# Binding an edge strand of thymidylate synthase

An exposed β-strand poses a double chemical problem. Its backbone amides and carbonyls need well-aligned hydrogen-bond partners to replace water, while the nonpolar side chains nearby need a complementary surface to cover them. Here a 66-residue minibinder faced that problem at the N-terminal strand of a sequence from Nonlabens thymidylate synthase. All complexes were modeled, and every binding outcome was a prediction drawn from them rather than a measurement.

Target sequence: MLSITYYDLSYVELFVFPKYMIAQVKNGTILEPENNDELNKIAQRHFAGKNFVYISNRVFEYNVSPMTYIETSKISNLKGMVIVTNTEIGKKTAIFESKFYSKDFMVVSTVEDAINWAVHLLEKFE

Starting binder: DENEEVIIKEIPASEGLKSDNELQITIDVETDSKGKKTFIVFVPKGAEVSDRPLNFIISIAKLLAQ

The predicted pose of the binder on its target:
């Protein structure tokens, strides 16, 4: 039996799984460091210092400020980020954004690949 | 190449694993080779799950049941 928690926030949908969370950021959002405060509280509630991976499934167009990534890099039990995108523009954007994140960062074309990468990454810390 | 059945039930939070103020959805994925795998979806008070996020959750449940 696996537990999943769904949050519908004003700027993002979150799907929290046991070892990772999948975010689908809403169209036109600009993610700022202030948005991280709420996401961090949810992560602490569900992971409580256990290692996890954040997966962004980019079904819509949105932007992330570079400072947001810098602050996210400071979360000790967040071991990596995955961006899911299947367009050349989306891939190029994600690669540029990866320069602001200091831990493991992966860009894949499917949610399945993101989950597989996340599970594999977390095994290194177990 | 494998048969897959998905059964979804919404239950009151008072009958589930969480407090009375949460919606709980049970997703059972059953395959010939793996049997039944159960996923419990919790929706905090004040939120709803429309067809689109529910279908996404089902797609991940199917993936994890393989």
């Amino acid at each position: 039996m696996l537990s999943i928690t769904y949050y519908d926030l004003s700027y993002v949908e979150l799907f929290v799984f046991p070892k990772y969370m999948i975010a689908q950021v809403k169209n036109g959002t600009i993610l700022e460091p202030e948005n991280n405060d709420e996401l961090n509280k949810i992560a602490q509630r569900h992971f409580a210092g256990k290692n996890f991976v954040y997966i962004s499934n980019r079904v819509f167009e949105y932007n992330v400020s570079p400072m947001t990534y810098i602050e996210t890099s400071k979360i000790s039990n967040l071991k990596g980020m995955v961006i899911v995108t299947n367009t050349e523009i989306g891939k190029k954007t994600a690669i540029f954004e990866s320069k602001f994140y200091s831990k493991d960062f992966m860009v894949v074309s499917t949610v399945e690949d993101a989950i597989n990468w996340a599970v594999h990454l977390l095994e290194k810390f177990e | 190449d494998e048969n897959e059945e998905v059964i979804i039930k919404e239950i009151p939070a008072s009958e589930g694993l969480k407090s009375d103020n949460e919606l709980q959805i049970t997703i059972d994925v059953e395959t010939d080779s793996k049997g039944k795998k159960t996923f419990i979806v919790f929706v905090p008070k004040g939120a709803e799950v429309s067809d689109r996020p529910l279908n996404f959750i089902i797609s991940i449940a199917k993936l994890l049941a393989q």

In the starting model, binder strand 3 made backbone hydrogen bonds with target Leu2, Ile4 and Tyr6. The binder's helix covered a nonpolar patch around target Phe15 and Phe17, and its Arg52 paired with target Glu13. Each step made substitutions in the parent sequence, meaning the best design up to that point.

## Step 1: K37R+F42Y

Against the parent sequence, the K37R+F42Y variant roughly tied on predicted affinity and was not kept. On binder strand 3, Arg37 only grazed target Leu2, against which lysine had packed. Binder Tyr42 retained phenylalanine's contacts with target Ser3 and Thr5 and its backbone bonds to target Ile4 and Tyr6, so the extra hydroxyl apparently added little.

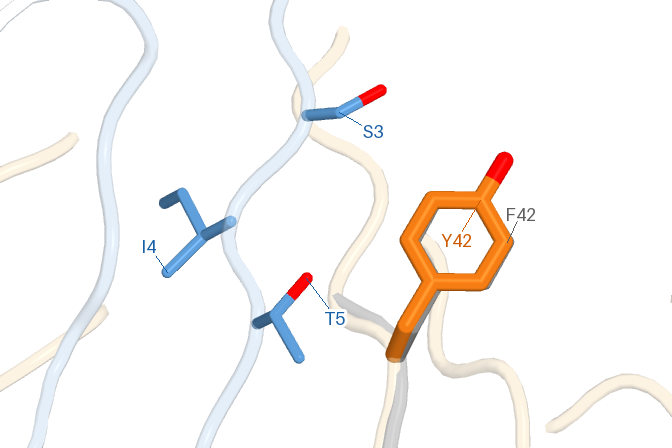
F42Y near target Ser3, Ile4 and Thr5, with the old side chain gray, the new one orange and target residues blue. In every panel, a dashed line is a polar contact in that particular model; a bond that most other predictions lack is treated as absent in the text.

## Step 2: I40M+R52Y

The model indicated that I40M+R52Y greatly weakened the interface, and the pair was dropped. Ile40 on binder strand 3 had rested against target Met1, while helical Arg52 had formed a salt bridge with target Glu13. The variant could not be placed reliably. Neutral tyrosine cannot reproduce the charge pair, a plausible cause, although the more flexible methionine may have contributed.

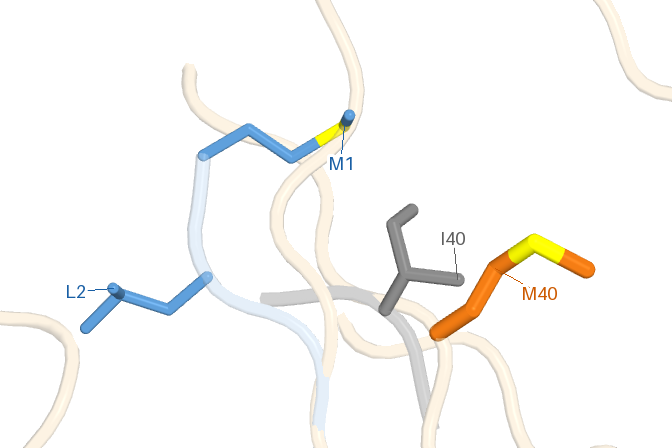
I40M near target Met1 and Leu2, with the variant overlaid on the earlier design's pose.

## Step 3: F42I+L64I

Following F42I+L64I, the complex was predicted to be about equally stable, so the parent sequence stayed. On binder strand 3, Ile42 lost target Ser3 but kept target Thr5 and the backbone pairing. In the binder's helix, Ile64 still touched target Phe17, and Ile57 gained contact with target Ile4. These exchanges among nonpolar residues seemed merely to redistribute packing.

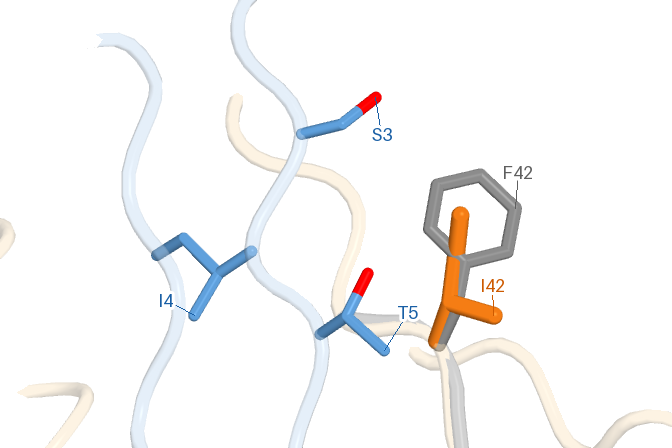
F42I beside target Ser3, Ile4 and Thr5.

## Step 4: F56L+I60L

There was reason to expect that F56L+I60L made binding much weaker, and it was rejected. From the binder's helix, Phe56 had contacted target Phe15, Ile22 and Val111, and Ile60 had contacted target Phe17, Val111 and Ile115. No dependable pose emerged for the variant. Because leucine is also hydrophobic, the result suggested that this patch required a particular shape at one or both positions.

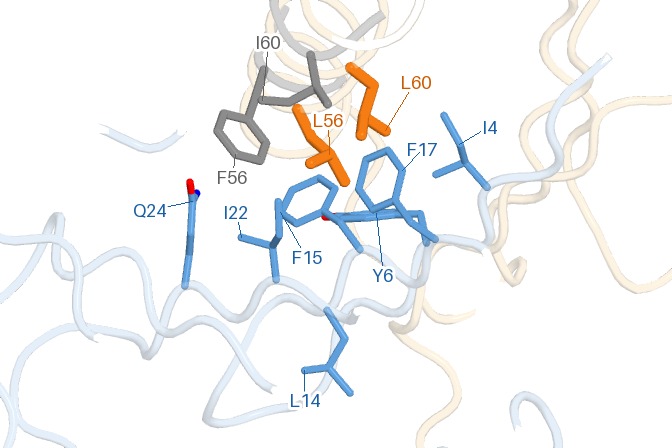
F56L+I60L overlaid on the earlier design's pose, near target Phe15, Phe17 and Ile22.

## Step 5: D1N+V49I

According to the prediction, D1N+V49I made the binder better at holding the target, and it became the parent sequence. Binder residue 1 had no lasting target contact in either form. Binder Ile49, in the loop before the helix, packed against target Tyr6 as valine had, while binder Ile57 gained target Ile4. The larger side chain may have fitted the ring more closely, but neither substitution was tested alone.

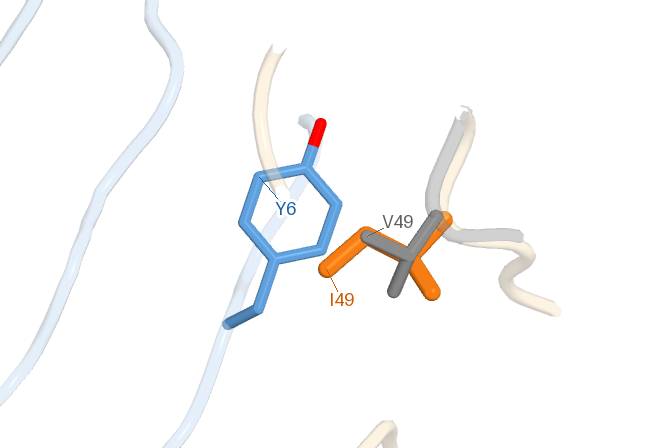
V49I beside target Tyr6.

## Step 6: R52Y+L63Y

The R52Y+L63Y variant lost heavily to the parent sequence on predicted affinity and was discarded. In the binder's helix, Arg52 had paired with target Glu13 and Leu63 had lain against target Glu112. The variant's placement was too uncertain to assign contacts. A second large loss involving R52Y cast suspicion on the missing salt bridge, without clearing the bulkier binder Tyr63.

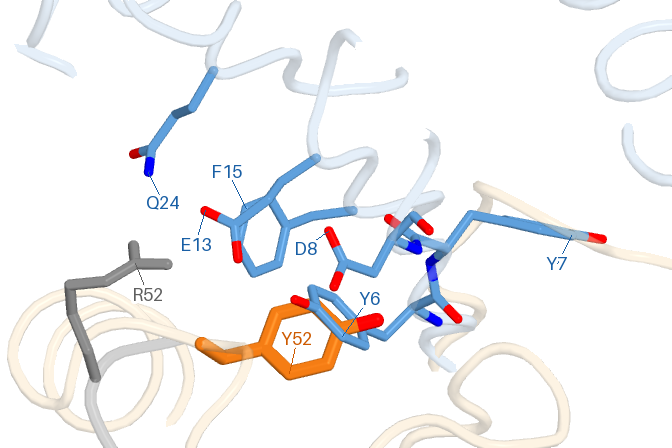
R52Y overlaid on the earlier design's pose, near target Tyr6, Asp8, Glu13 and Phe15.

## Step 7: Q24T

In the model, Q24T strengthened the interface, and it was carried forward. Gln24 on binder strand 2 had made no persistent contact, whereas Thr24 hydrogen-bonded to target Thr5. The modeled pose also changed, with strand 2 now lying along the target edge formerly occupied by strand 3. Threonine is β-branched and favors extended backbones, so it may have helped by supporting this arrangement, beyond any value of its hydrogen bond.

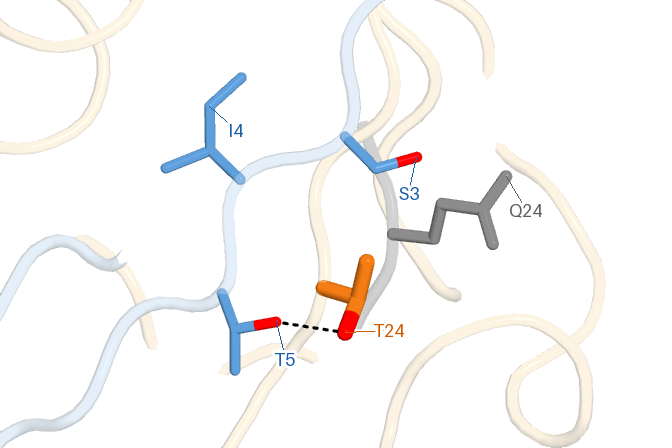
Q24T near target Ser3, Ile4 and Thr5, with the old binder overlaid on the new pose.

## Step 8: E22M

Following E22M, the computed complex was less stable, so glutamate was retained. In the new pose, Glu22 on binder strand 2 had packed against and hydrogen-bonded to target Tyr7, and formed a salt bridge with target Arg45. Methionine held neither partner, and a gained contact between binder Lys37 and target Leu2 did not compensate. This single substitution suggested that the site favored a carboxylate.

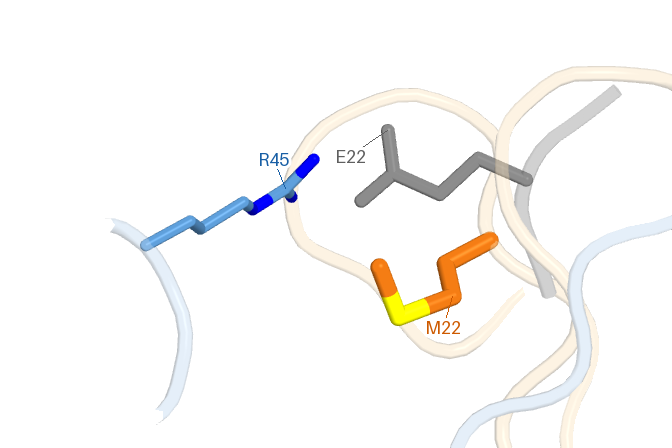
E22M near target Arg45, with the old binder overlaid on the new pose.

## Step 9: N21Y+R52V

N21Y+R52V was expected to make binding far weaker and was not adopted. Asn21, in a binder loop, had shared a backbone hydrogen bond with target Asp8, and binder Arg52 had paired with target Glu13. Neither replacement maintained a target contact. Valine is short and uncharged, while tyrosine may have displaced the loop, so both could have contributed.

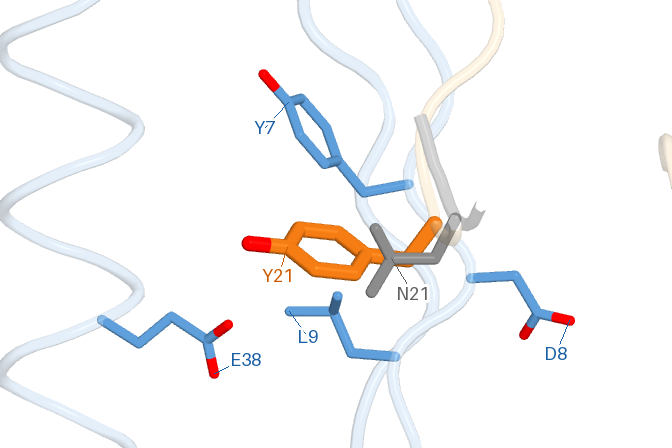
N21Y near target Tyr7, Asp8, Leu9 and Glu38.

## Step 10: T24S+D28V

By prediction, T24S+D28V left the binder about as good at holding the target, and the parent sequence stood. On binder strand 2, Ser24 lost the hydrogen bond to target Thr5 and only brushed that strand. Binder Val28 packed against target Met1, which aspartate had scarcely reached. Either the loss and gain offset each other or both were minor.

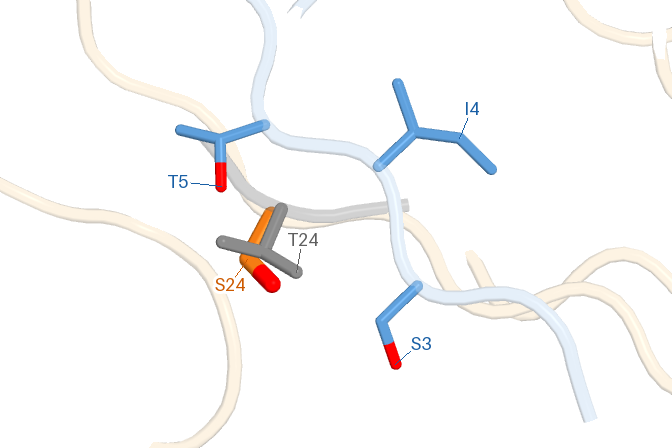
T24S beside target Ser3, Ile4 and Thr5.

## Step 11: T26N+E48W

Against the parent sequence, the T26N+E48W variant won on predicted affinity and took its place. Asn26 on binder strand 2 kept contact with target Met1 and added a hydrogen bond to target Ser3. In the binder's loop, Trp48 packed against target Tyr6 and Asp8, where glutamate had only skimmed the tyrosine.

Elsewhere, binder Asn21 reached target Leu9, binder Phe42 touched target Met1, and binder Asp28 hydrogen-bonded to that methionine's backbone. An amide suits a serine hydroxyl, and an indole offers a broad packing surface, so either substitution could have helped.

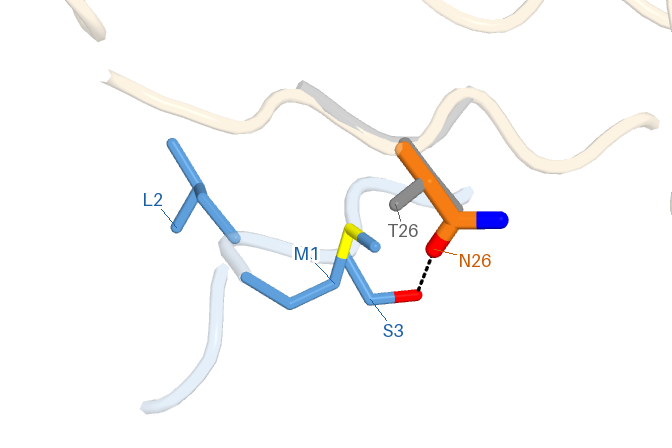
T26N beside target Met1, Leu2 and Ser3.

## Step 12: N21S+F56M

After N21S+F56M, the modeled complex was about as stable as before, and neither substitution was kept. Binder Ser21 preserved the loop's backbone bond to target Asp8 but lost target Leu9. On the binder's helix, Met56 still covered target Phe15 and Ile22, exchanging target Val111 for target Gln24. Flexible methionine apparently adapted to the patch, suggesting that an aromatic ring was not essential.

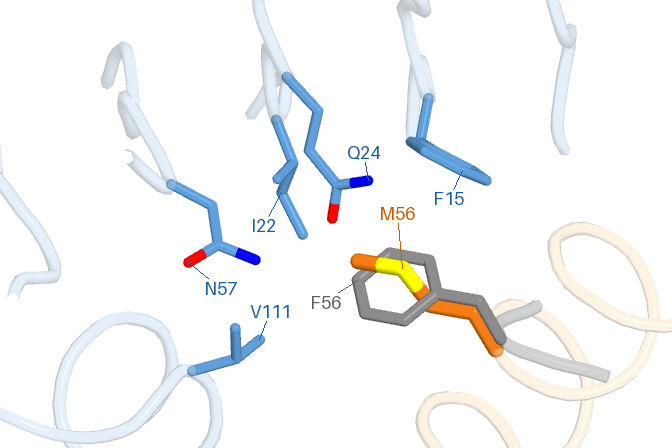
F56M among target Phe15, Ile22, Gln24, Asn57 and Val111.

## Step 13: L23Q+R52M

There was reason to expect weaker binding from L23Q+R52M, which was set aside. Gln23 on binder strand 2 kept the backbone bond to target Tyr6 but lost leucine's packing against it. Binder Met52 found no steady partner in place of target Glu13. Methionine has much of arginine's length but no charge, so the result again fitted a role for the salt bridge, though it did not isolate one.

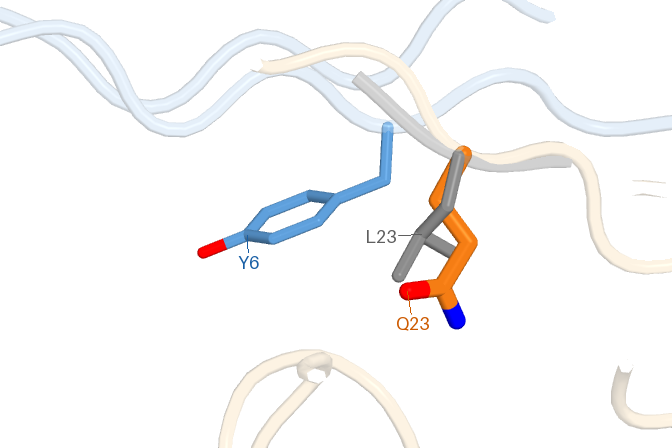
L23Q beside target Tyr6.

## Step 14: L23I+W48L

According to the prediction, L23I+W48L made the binder no clearly better or worse at holding the target, and it was not retained. Binder Ile23 kept only its backbone bond to target Tyr6, and binder Leu48 hardly reached that residue. Binder Asn21 and Glu22 also lost packing against target Leu9 and Thr5, respectively. Tolerance of these losses hinted that binder Asn26 mattered in step 11, and Arg52 in step 13.

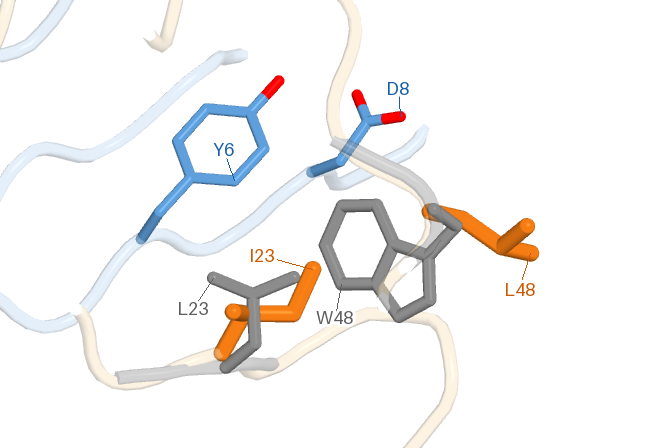
L23I+W48L near target Tyr6 and Asp8.

## Step 15: A61W

The model indicated that A61W weakened the interface, so alanine stayed. On the binder's helix, Trp61 packed against target Leu2, which alanine had only grazed. Meanwhile, binder Leu64 lost that same partner, binder Leu23 lost packing against target Tyr6, and binder Asp28 lost its hydrogen bond to target Met1. The bulky ring may have disturbed the overall fit, though no single lost contact clearly explained the result.

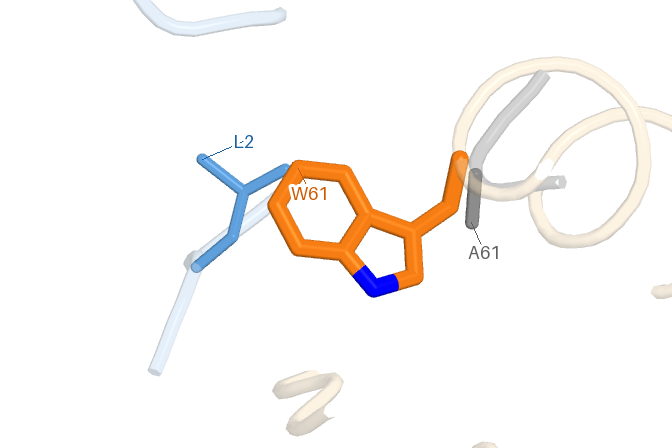
A61W beside target Leu2.

## Step 16: E22M+L63R

The E22M+L63R variant lost to the parent sequence on predicted affinity and was dropped. Binder Met22 kept packing against target Thr5 and Tyr7, but gave up the hydrogen bond to that tyrosine and the salt bridge to target Arg45. Arg63 on the binder's helix added a salt bridge to target Glu112. Read with step 8, this suggested that the new charge pair could not repay the missing carboxylate.

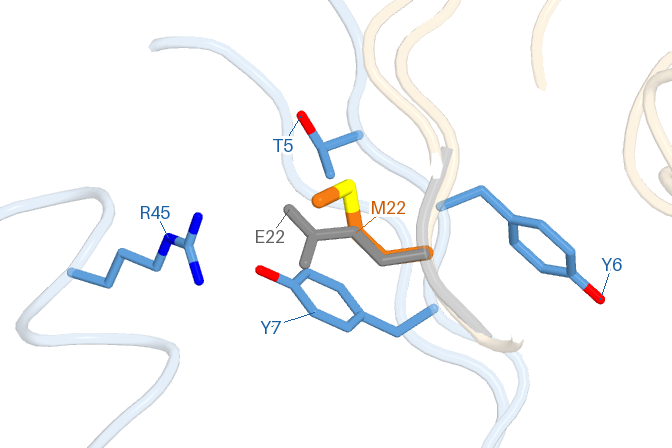
E22M near target Thr5, Tyr6, Tyr7 and Arg45.

## Step 17: I60V+L63F

In the model, I60V+L63F left the interface about as strong, and the parent sequence remained. Along the binder's helix, the smaller Val60 still contacted target Phe17 and Ile115. Binder Phe63 kept target Glu112 and added target Ile115 and Asn116, while binder Leu64 lost target Leu2. Valine shares isoleucine's β-branching, which may have preserved the fit, but the pair brought no net benefit.

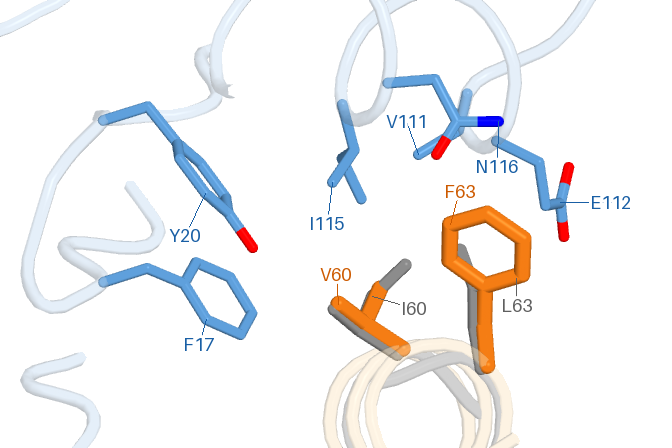
I60V+L63F near target Phe17, Glu112, Ile115 and Asn116.

## Step 18: F42S

Following F42S, the complex was predicted to be about equally stable, and phenylalanine was kept. Binder Ser42 lost the contact with target Met1, and binder Asp28 lost its hydrogen bond to that residue's backbone. With strand 3 no longer the pairing strand, these contacts at the target's terminus appeared peripheral.

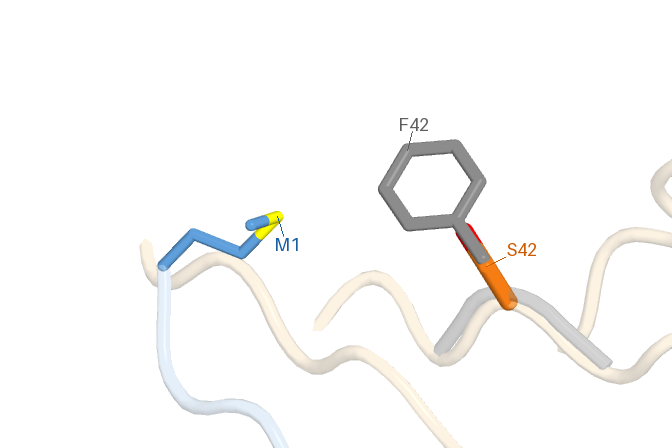
F42S near target Met1.

## The resulting design: D1N+Q24T+T26N+E48W+V49I

The best design overall came from step 11 and was predicted to bind far better than the start.

Final binder: NENEEVIIKEIPASEGLKSDNELTINIDVETDSKGKKTFIVFVPKGAWISDRPLNFIISIAKLLAQ

Its confidently modeled interface paired the backbones of binder Asn21, Leu23, Ile25 and Ile27 with target Asp8, Tyr6, Ile4 and Leu2, respectively.

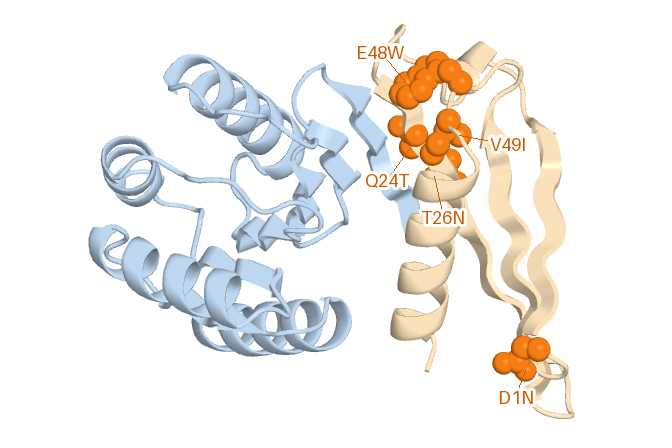
The final complex, with the target pale blue, the binder pale orange and side chains that differ from the start as orange spheres.

## What this target wanted from a binder

The predictions favored a strand paired along the target's edge, with polar side chains matched to their neighbors. The clearest cases were binder Thr24 beside target Thr5 and binder Glu22 beside target Tyr7 and Arg45. Binder Asn26, facing target Ser3, and binder Trp48 and Ile49, covering target Tyr6, appeared in favorable pairs of substitutions, although the tryptophan seemed replaceable.

On the binder's helix, the predictions favored Arg52 opposite target Glu13. Every variant lacking it fared worse, though each carried a second substitution. The target's nonpolar patch accepted phenylalanine or methionine at binder position 56 and isoleucine or valine at 60, while binder position 42 was permissive. The models argued against removing the charge at binder position 22 or 52, placing leucine at both 56 and 60, and putting a side chain as large as tryptophan at 61.